# A nanobody on the helical face of dynein light chain

The surface this nanobody covers on dynein light chain, a protein from Opisthokonta, centres on a helix where glutamates surround a small hydrophobic patch. The target's N-terminal strand runs along one side, and a second helix bearing a glutamate and lysines lies on the other. All structures and effects described here are model predictions that have not been checked by experiment.

Target sequence: MSQVPIVKAFDMPEELKEEVFTVSLEAMENSMLEREIAATIKKELDKKCGKTWHVIVGKNFGSYVTHEKGCFIYYYIGSYAFLVFKSA

Starting nanobody: QVQLQESGGGLVQPGGSLRLSCAASGDISSISITGWYRQSPGKQRELVATITRSGLTLHVYSVKGRFTISRENAKNAWYLQMNSLKPEDTGVYYCHARLRDGQYSWGQGTQVTVSS

Backbone model:
């Protein structure tokens, strides 16, 4: 199964986006549950990139958040939508 | 320690194909996810594709439908099949492995040149 990330909105450096995509794919390998996928991504980003990250994973949701500069991305991989951002 | 070695680069005409290989040795049990990056002249290294141990793959949009990543866990190797190559695909291609501590191991790179 081949996936292509589709970015809907971002304020994030390319290197960090790539890390987020990689961690997302690893999280999807280990669970089909949206909450578990989100938890894995959040924990990895907190560890590597500093606290505090917030992650929402789902299929159909609206969102509006305040985020730190350079620390926001909203994207799809397959049928999952991902909202990933850092907020102190 | 994990050591990675690429092979398969070269000179090819537009529309042509190449297959890159990466072989891993050392502490291979620490590898979680693997993939390929590339660096074009004067640009930053960029993600091309990643693949999990179970074969779940992700490719960036610019290579969709042209490149295919694959992985042979029994050989501790992964591959990038590159079809319909374009001049903009020219660059140094690096295999990489994400380790369980979140750090990356990188190969030395293999040159891919697409020109007539």
């Amino acid at each position: 199964m081949s996936q292509v990330p589709i970015v809907k909105a971002f304020d994030m450096p390319e290197e960090l986006k790539e890390e987020v995509f990689t961690v997302s794919l690893e999280a999807m390998e280990n669970s089909m549950l949206e909450r578990e996928i989100a938890a894995t991504i959040k924990k990895e980003l907190d560890k590597k990139c500093g606290k505090t990250w917030h992650v929402i994973v789902g299929k159909n949701f609206g969102s509006y958040v305040t985020h730190e500069k350079g620390c926001f991305i909203y994207y799809y991989i397959g049928s999952y939508a991902f909202l990933v951002f850092k907020s102190a | 320690q994990v050591q990675l070695q690429e092979s398969g680069g070269g000179l090819v005409q537009p529309g042509g194909s190449l297959r890159l290989s990466c072989a891993a040795s050392g502490d291979i049990s620490s590898i979680s996810i693997t993939g390929w990056y590339r660096q074009s002249p004067g640009k930053q290294r960029e993600l091309v594709a990643t693949i999990t141990r179970s074969g779940l793959t992700l490719h960036v949009y610019s290579v969709k439908g042209r490149f295919t990543i694959s992985r042979e866990n029994a050989k501790n190797a992964w591959y990038l099949q590159m079809n319909s190559l374009k001049p903009e695909d020219t660059g140094v291609y690096y295999c990489h492995a994400r380790l369980r501590d979140g750090q990356y191991s990188w190969g030395q790179g293999t040159q891919v040149t697409v020109s007539s």

Residues are numbered sequentially along each chain, without an antibody numbering scheme. At the start, the binder's CDR2 pairs with the target's N-terminal strand and reaches across to Leu25 and Glu29. CDR1 meets the middle of the central helix, while CDR3 faces the target's Glu19, Glu26, Glu44 and Lys48. Each mutant is made from, and compared with, the best design so far.

## CDR2 along the strand and central helix

The first mutant, His59Tyr, is predicted to be tolerated, with no clear gain or loss. The binder's His59 hydrogen bonds to the target's Ser2 and pairs its backbone with Gln3. Tyrosine loses the Ser2 bond but keeps the pairing, which suggests that the main chain matters more here than the side chain. His59 stays.

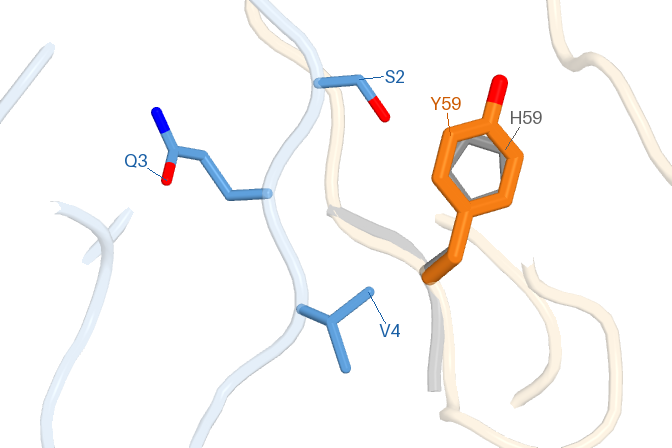
His59Tyr beside the target's Ser2, Gln3 and Val4, with the old side chain gray, the new one orange and target residues blue. In every panel, a dashed line is a polar contact in that particular model; the text follows the consensus of the predictions, so the two can differ.

With Leu56Phe, predicted affinity falls sharply. Leucine at this CDR2 position rests against the target's Leu25, and phenylalanine additionally reaches Gln3 and Met28. The wider contact does not explain the loss, although a rigid ring may fit poorly between strand and helix. The change is dropped.

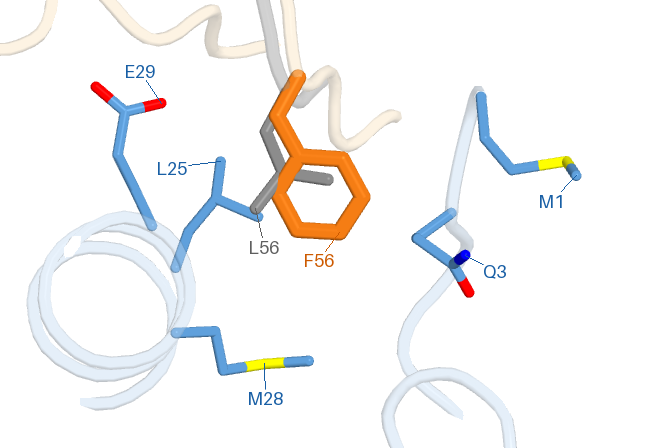
Leu56Phe with the target's Met1, Gln3, Leu25, Met28 and Glu29.

## The two ends of the helical face

Combining Ser54Tyr in CDR2 with Gly102Gln in CDR3 leaves the modelled interface about as good as before. Ser54 hydrogen bonds to the target's Glu29 through both backbone and side chain; tyrosine keeps the backbone bond and lies against the glutamate. Gly102 has a backbone bond to the target's Lys48, whereas glutamine bonds to Glu44 and leans on Lys47. The changes may each be neutral or may offset one another, and neither is kept.

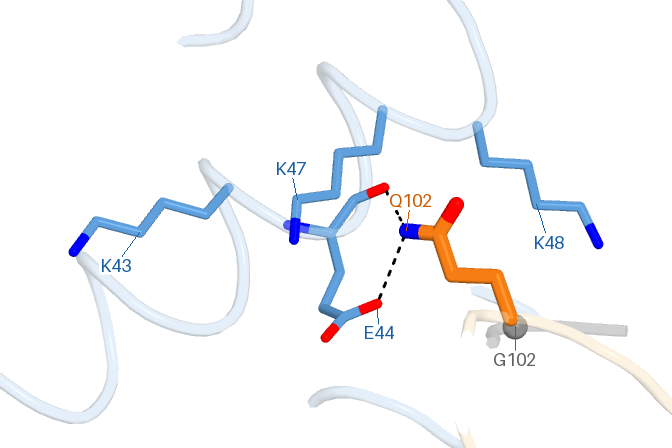
Gly102Gln with the target's Lys43, Glu44, Lys47 and Lys48.

The predicted effect of Ser54Met together with Leu56Phe is negative. Methionine retains the backbone bond to the target's Glu29 but replaces the serine hydroxyl's bond with nonpolar contact. The phenylalanine now touches the target's Met1 and Glu29 as well as Leu25. Elsewhere, the binder's Ser32 and His59 lose their bonds to Glu26 and Ser2, respectively. Leu56Phe is unfavorable alone, so methionine need not be at fault. Both changes are discarded.

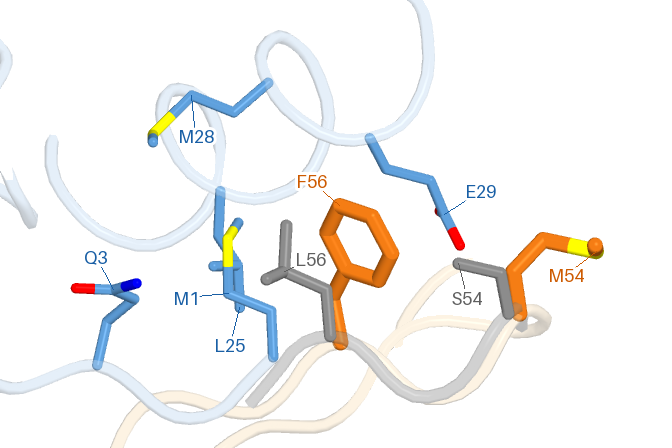
Leu56Phe and Ser54Met with the target's Met1, Gln3, Leu25, Met28 and Glu29.

## The hydrophobic patch and the second helix

Leu58Phe is predicted to be severely damaging. The binder's Leu58 sits against the target's Pro5 and Leu25, bridging the N-terminal segment and the central helix. With phenylalanine, the complex cannot be modelled reliably, so there are no new contacts to interpret. The site may need leucine's particular size and shape, and Leu58 remains.

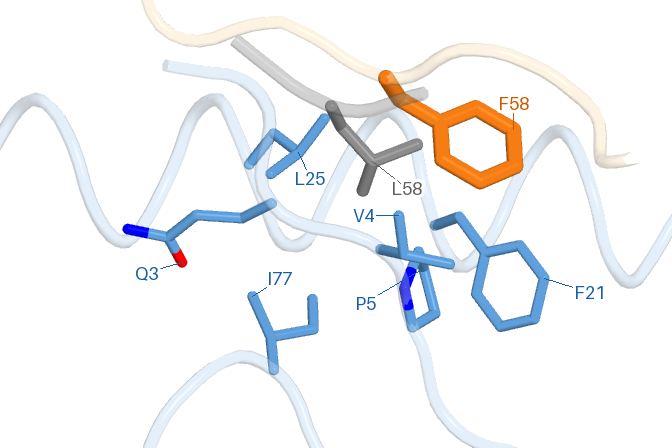
Leu58Phe with the target's Gln3, Val4, Pro5, Phe21, Leu25 and Ile77.

When Thr57Ala is paired with Gly102Trp, the modelled interface improves. Alanine gives up threonine's side-chain bond to the target's Met1 backbone, but preserves main-chain pairing with Met1 and Gln3 and nestles against Ser2. Tryptophan replaces glycine's backbone bond to Lys48 with broad contact across the target's Glu19, Val23, Glu44, Leu45 and Lys48, and hydrogen bonds to Glu44.

The binder's Asp101 also gains a salt bridge to the target's Lys47, while its Arg98 and Tyr104 lose their polar links to Glu19. An indole ring covering nonpolar surface between the helices is a plausible source of the gain, but neither change is tested alone. Both enter the best design so far.

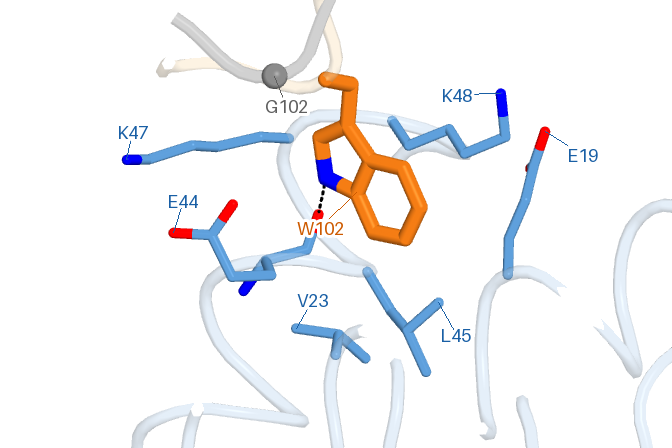
Gly102Trp with the target's Glu19, Val23, Glu44, Leu45, Lys47 and Lys48.

## Around the target's Thr22, Leu25 and Glu29

On this new background, Leu56Phe is predicted to be damaging. The binder's leucine now contacts the target's Leu25 and Met28; phenylalanine keeps these and adds Met1 and Gln3. Touching more of the target again fails to help, and leucine is retained.

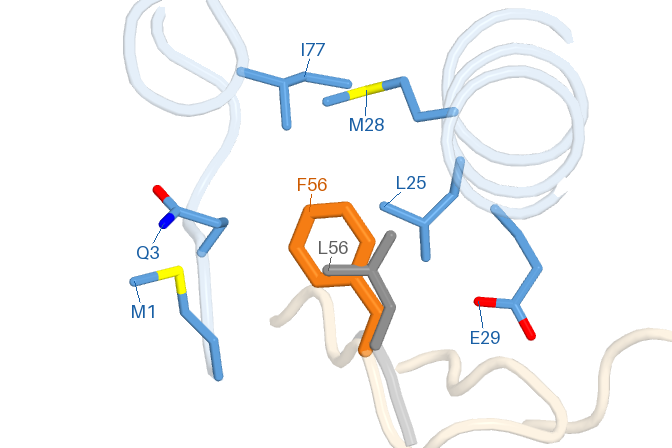
Leu56Phe with the target's Met1, Gln3, Leu25, Met28, Glu29 and Ile77.

Predicted affinity rises with Thr50Glu. Threonine at this CDR2 position only grazes the target's Thr22 and Leu25, while the longer glutamate lies against Thr22 and hydrogen bonds to it. The binder's Ile33 gains contact with the target's Glu26, and its Leu58 loses contact with Ile77. Adding an acid opposite an acidic helix might seem unpromising, but a reachable hydrogen-bond partner appears to count for more than overall charge here. Glu50 is carried forward.

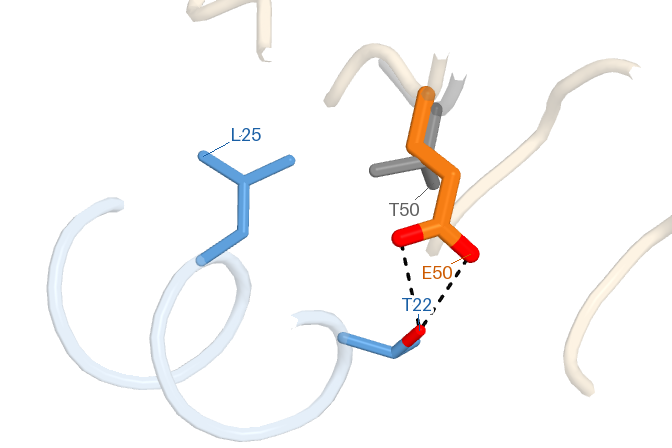
Thr50Glu with the target's Thr22 and Leu25.

The modelled interface deteriorates markedly with Thr52Ile and Arg53Gln, both in CDR2. Isoleucine preserves threonine's packing on the target's Leu25 and Glu29 but has no hydroxyl to bond with Glu29. Position 53 hardly meets that glutamate with either residue, though glutamine removes a nearby positive charge.

The binder's Ser54 also loses its backbone bond to Glu29, and positions 56 and 57 lose some packing, despite new contacts from Leu58 and Tyr104. Weaker polar support for the target's Glu29 is a likely explanation, but the two changes cannot be separated. Neither is kept.

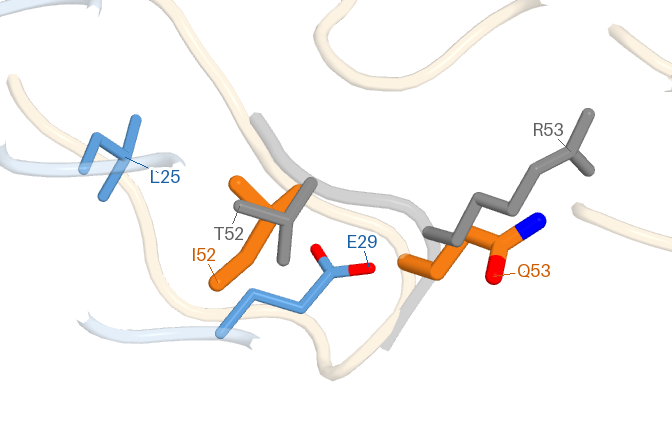
Thr52Ile and Arg53Gln with the target's Leu25 and Glu29.

Leu56Phe, now made alongside Glu50, has a strongly negative predicted effect. As before, the ring extends leucine's contact with the target's Leu25 and Met28 to Met1 and Gln3. The consistent direction across backgrounds suggests a preference for the smaller aliphatic side chain, so Leu56 stays.

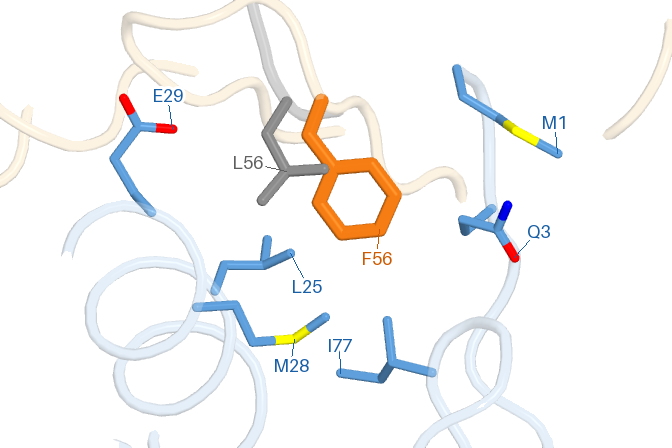
Leu56Phe in the Glu50 design, with the target's Met1, Gln3, Leu25, Met28, Glu29 and Ile77.

## The CDR2 turn and its neighbors

For Gly55Ala with Leu58Ala, predicted affinity falls steeply. The binder's Gly55 only brushes the target's Met1, whereas Leu58 covers Pro5 and Leu25. The mutant has no dependable modelled position on the target. Shortening leucine could leave the hydrophobic patch unfilled, and replacing glycine could strain the turn. Either might contribute, and both changes are set aside.

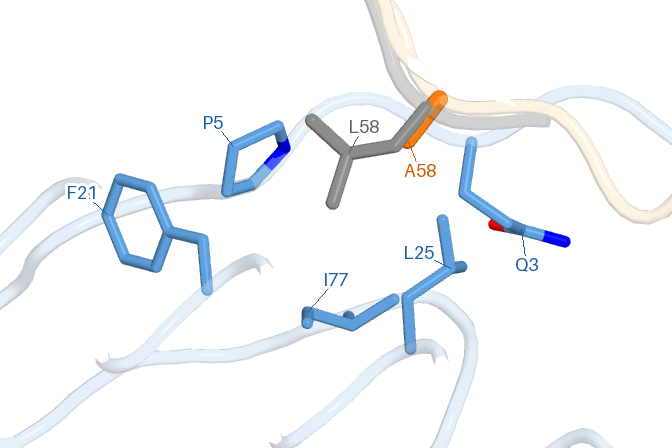
Leu58Ala, laid onto the earlier design's pose, with the target's Gln3, Pro5, Phe21, Leu25 and Ile77.

Ala57Leu is predicted to be damaging. The binder's alanine pairs its backbone with the target's Met1 and Gln3 and touches Ser2. Leucine packs against Met1 and Ser2 but retains only the Gln3 pairing. Its bulk may displace the end of the target's strand, trading main-chain bonding for less useful packing. Ala57 is retained.

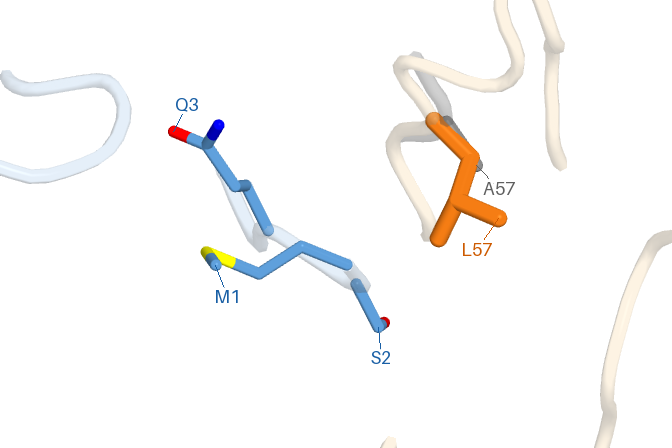
Ala57Leu with the target's Met1, Ser2 and Gln3.

With Gly55Ile in CDR2 and Tyr104Arg in CDR3, the modelled interface deteriorates. Position 55 goes from marginal contact with the target's Met1 to a backbone bond with it. Tyr104 only skims the target's Thr22, and arginine finds no lasting partner despite the acidic surface. The binder's Glu50 and Arg98 gain some packing, while its Trp102 loses the bond to the target's Glu44 backbone. These mixed shifts give no clear cause for the loss, and the pair is dropped.

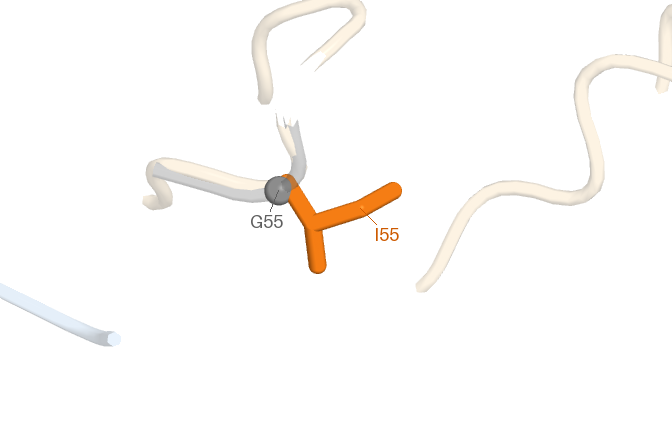
Gly55Ile, with no target residue close enough to be drawn.

The predicted effect of Glu50Asp plus Leu58Asn is strongly negative. The binder's Glu50 bonds to the target's Thr22 and its Leu58 rests on Pro5 and Leu25, but the mutant yields no trustworthy complex to compare. Aspartate may be too short to reach Thr22, and asparagine would put a polar amide on a hydrophobic patch. Their separate costs are unknown, and neither is adopted.

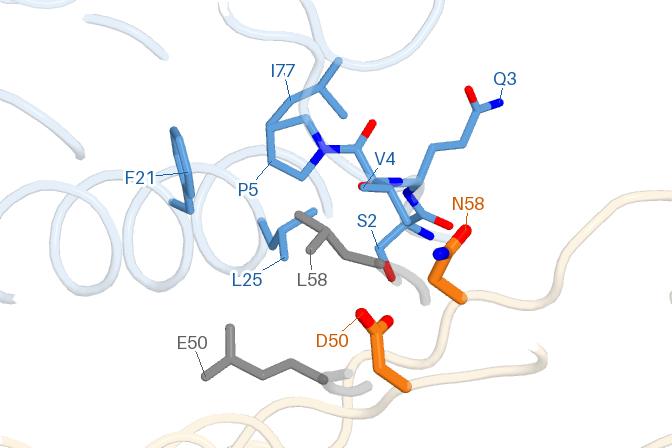
Leu58Asn and Glu50Asp with the target's Ser2, Gln3, Val4, Pro5, Phe21, Leu25 and Ile77.

## CDR1 and CDR3 near the glutamates

Thr34Ala together with Asp101Ser is predicted to be advantageous. Position 34 in CDR1 has no persistent target contact before or after. In CDR3, Asp101's salt bridge to the target's Lys47 gives way to a serine hydrogen bond with Glu44. The binder's Glu50 also gains packing on the target's Leu25, and its Arg98 on Glu26. A neutral hydroxyl may suit the neighborhood of Glu44 better than another acid, though Ala34 could help indirectly by altering the binder's own packing. Both changes are kept.

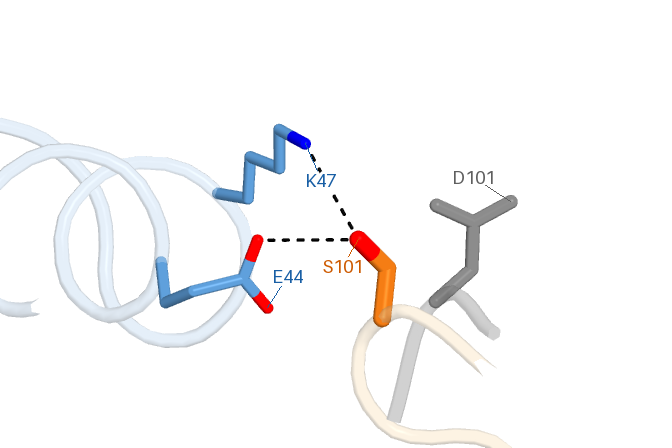
Asp101Ser with the target's Glu44 and Lys47.

Arg98Tyr brings a large fall in predicted affinity. The binder's arginine lies against the target's Glu26 and forms salt bridges with Glu26 and Glu44, linking the two helices. With tyrosine, no reliable binding arrangement emerges. A neutral ring probably cannot replace a long, positive side chain between these acids, and Arg98 stays.

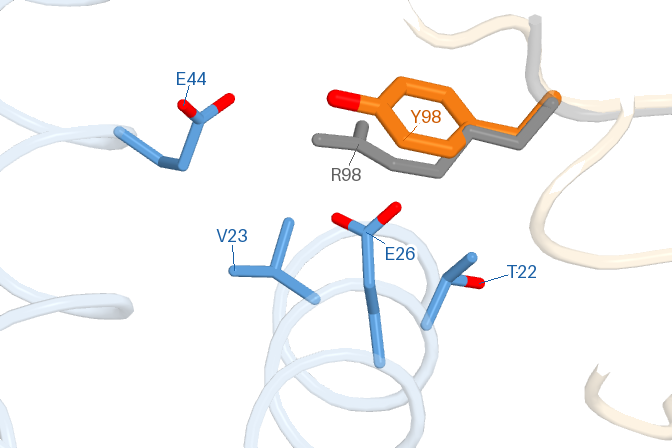
Arg98Tyr, laid onto the earlier design's pose, with the target's Thr22, Val23, Glu26 and Glu44.

## The assembled interface

The best design overall carries Thr34Ala, Thr50Glu, Thr57Ala, Asp101Ser and Gly102Trp. Its interface is modelled with confidence and is predicted to be far better than that of the starting nanobody.

Final nanobody: QVQLQESGGGLVQPGGSLRLSCAASGDISSISIAGWYRQSPGKQRELVAEITRSGLALHVYSVKGRFTISRENAKNAWYLQMNSLKPEDTGVYYCHARLRSWQYSWGQGTQVTVSS

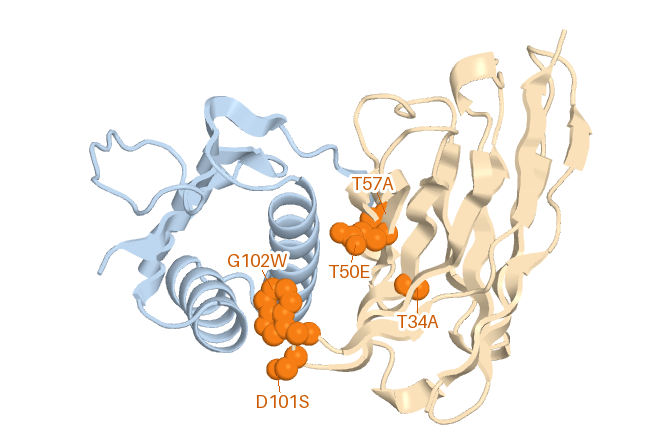
The whole final complex, with the target pale blue, the binder pale orange and side chains that differ from the start shown as orange spheres.

## What this target wants from a binder

The predictions favor leucines at binder positions 56 and 58 over the hydrophobic patch around the target's Leu25, with Leu58 also reaching Pro5, Phe21 and Ile77. Along the target's N-terminal strand, they favor backbone pairing through positions 57 and 59, with a small side chain at 57 and some freedom at 59.

On the helices, they favor well-placed polar groups: binder Glu50 reaching the target's Thr22, and Arg98 between Glu26 and Glu44. Binder Thr52 at the target's Glu29, Ser101 at Glu44 and a large Trp102 between the helices also belong to the preferred design, although the evidence for each comes from paired changes.

The models argue against phenylalanine at 56 or 58, leucine at 57 and tyrosine in place of Arg98. Less directly, they caution against shrinking Leu58 or making it polar, shortening Glu50, replacing Gly55 and removing polar support from the target's Glu29. On this surface, fit and preserved hydrogen bonding appear to matter more than simply touching more of the target.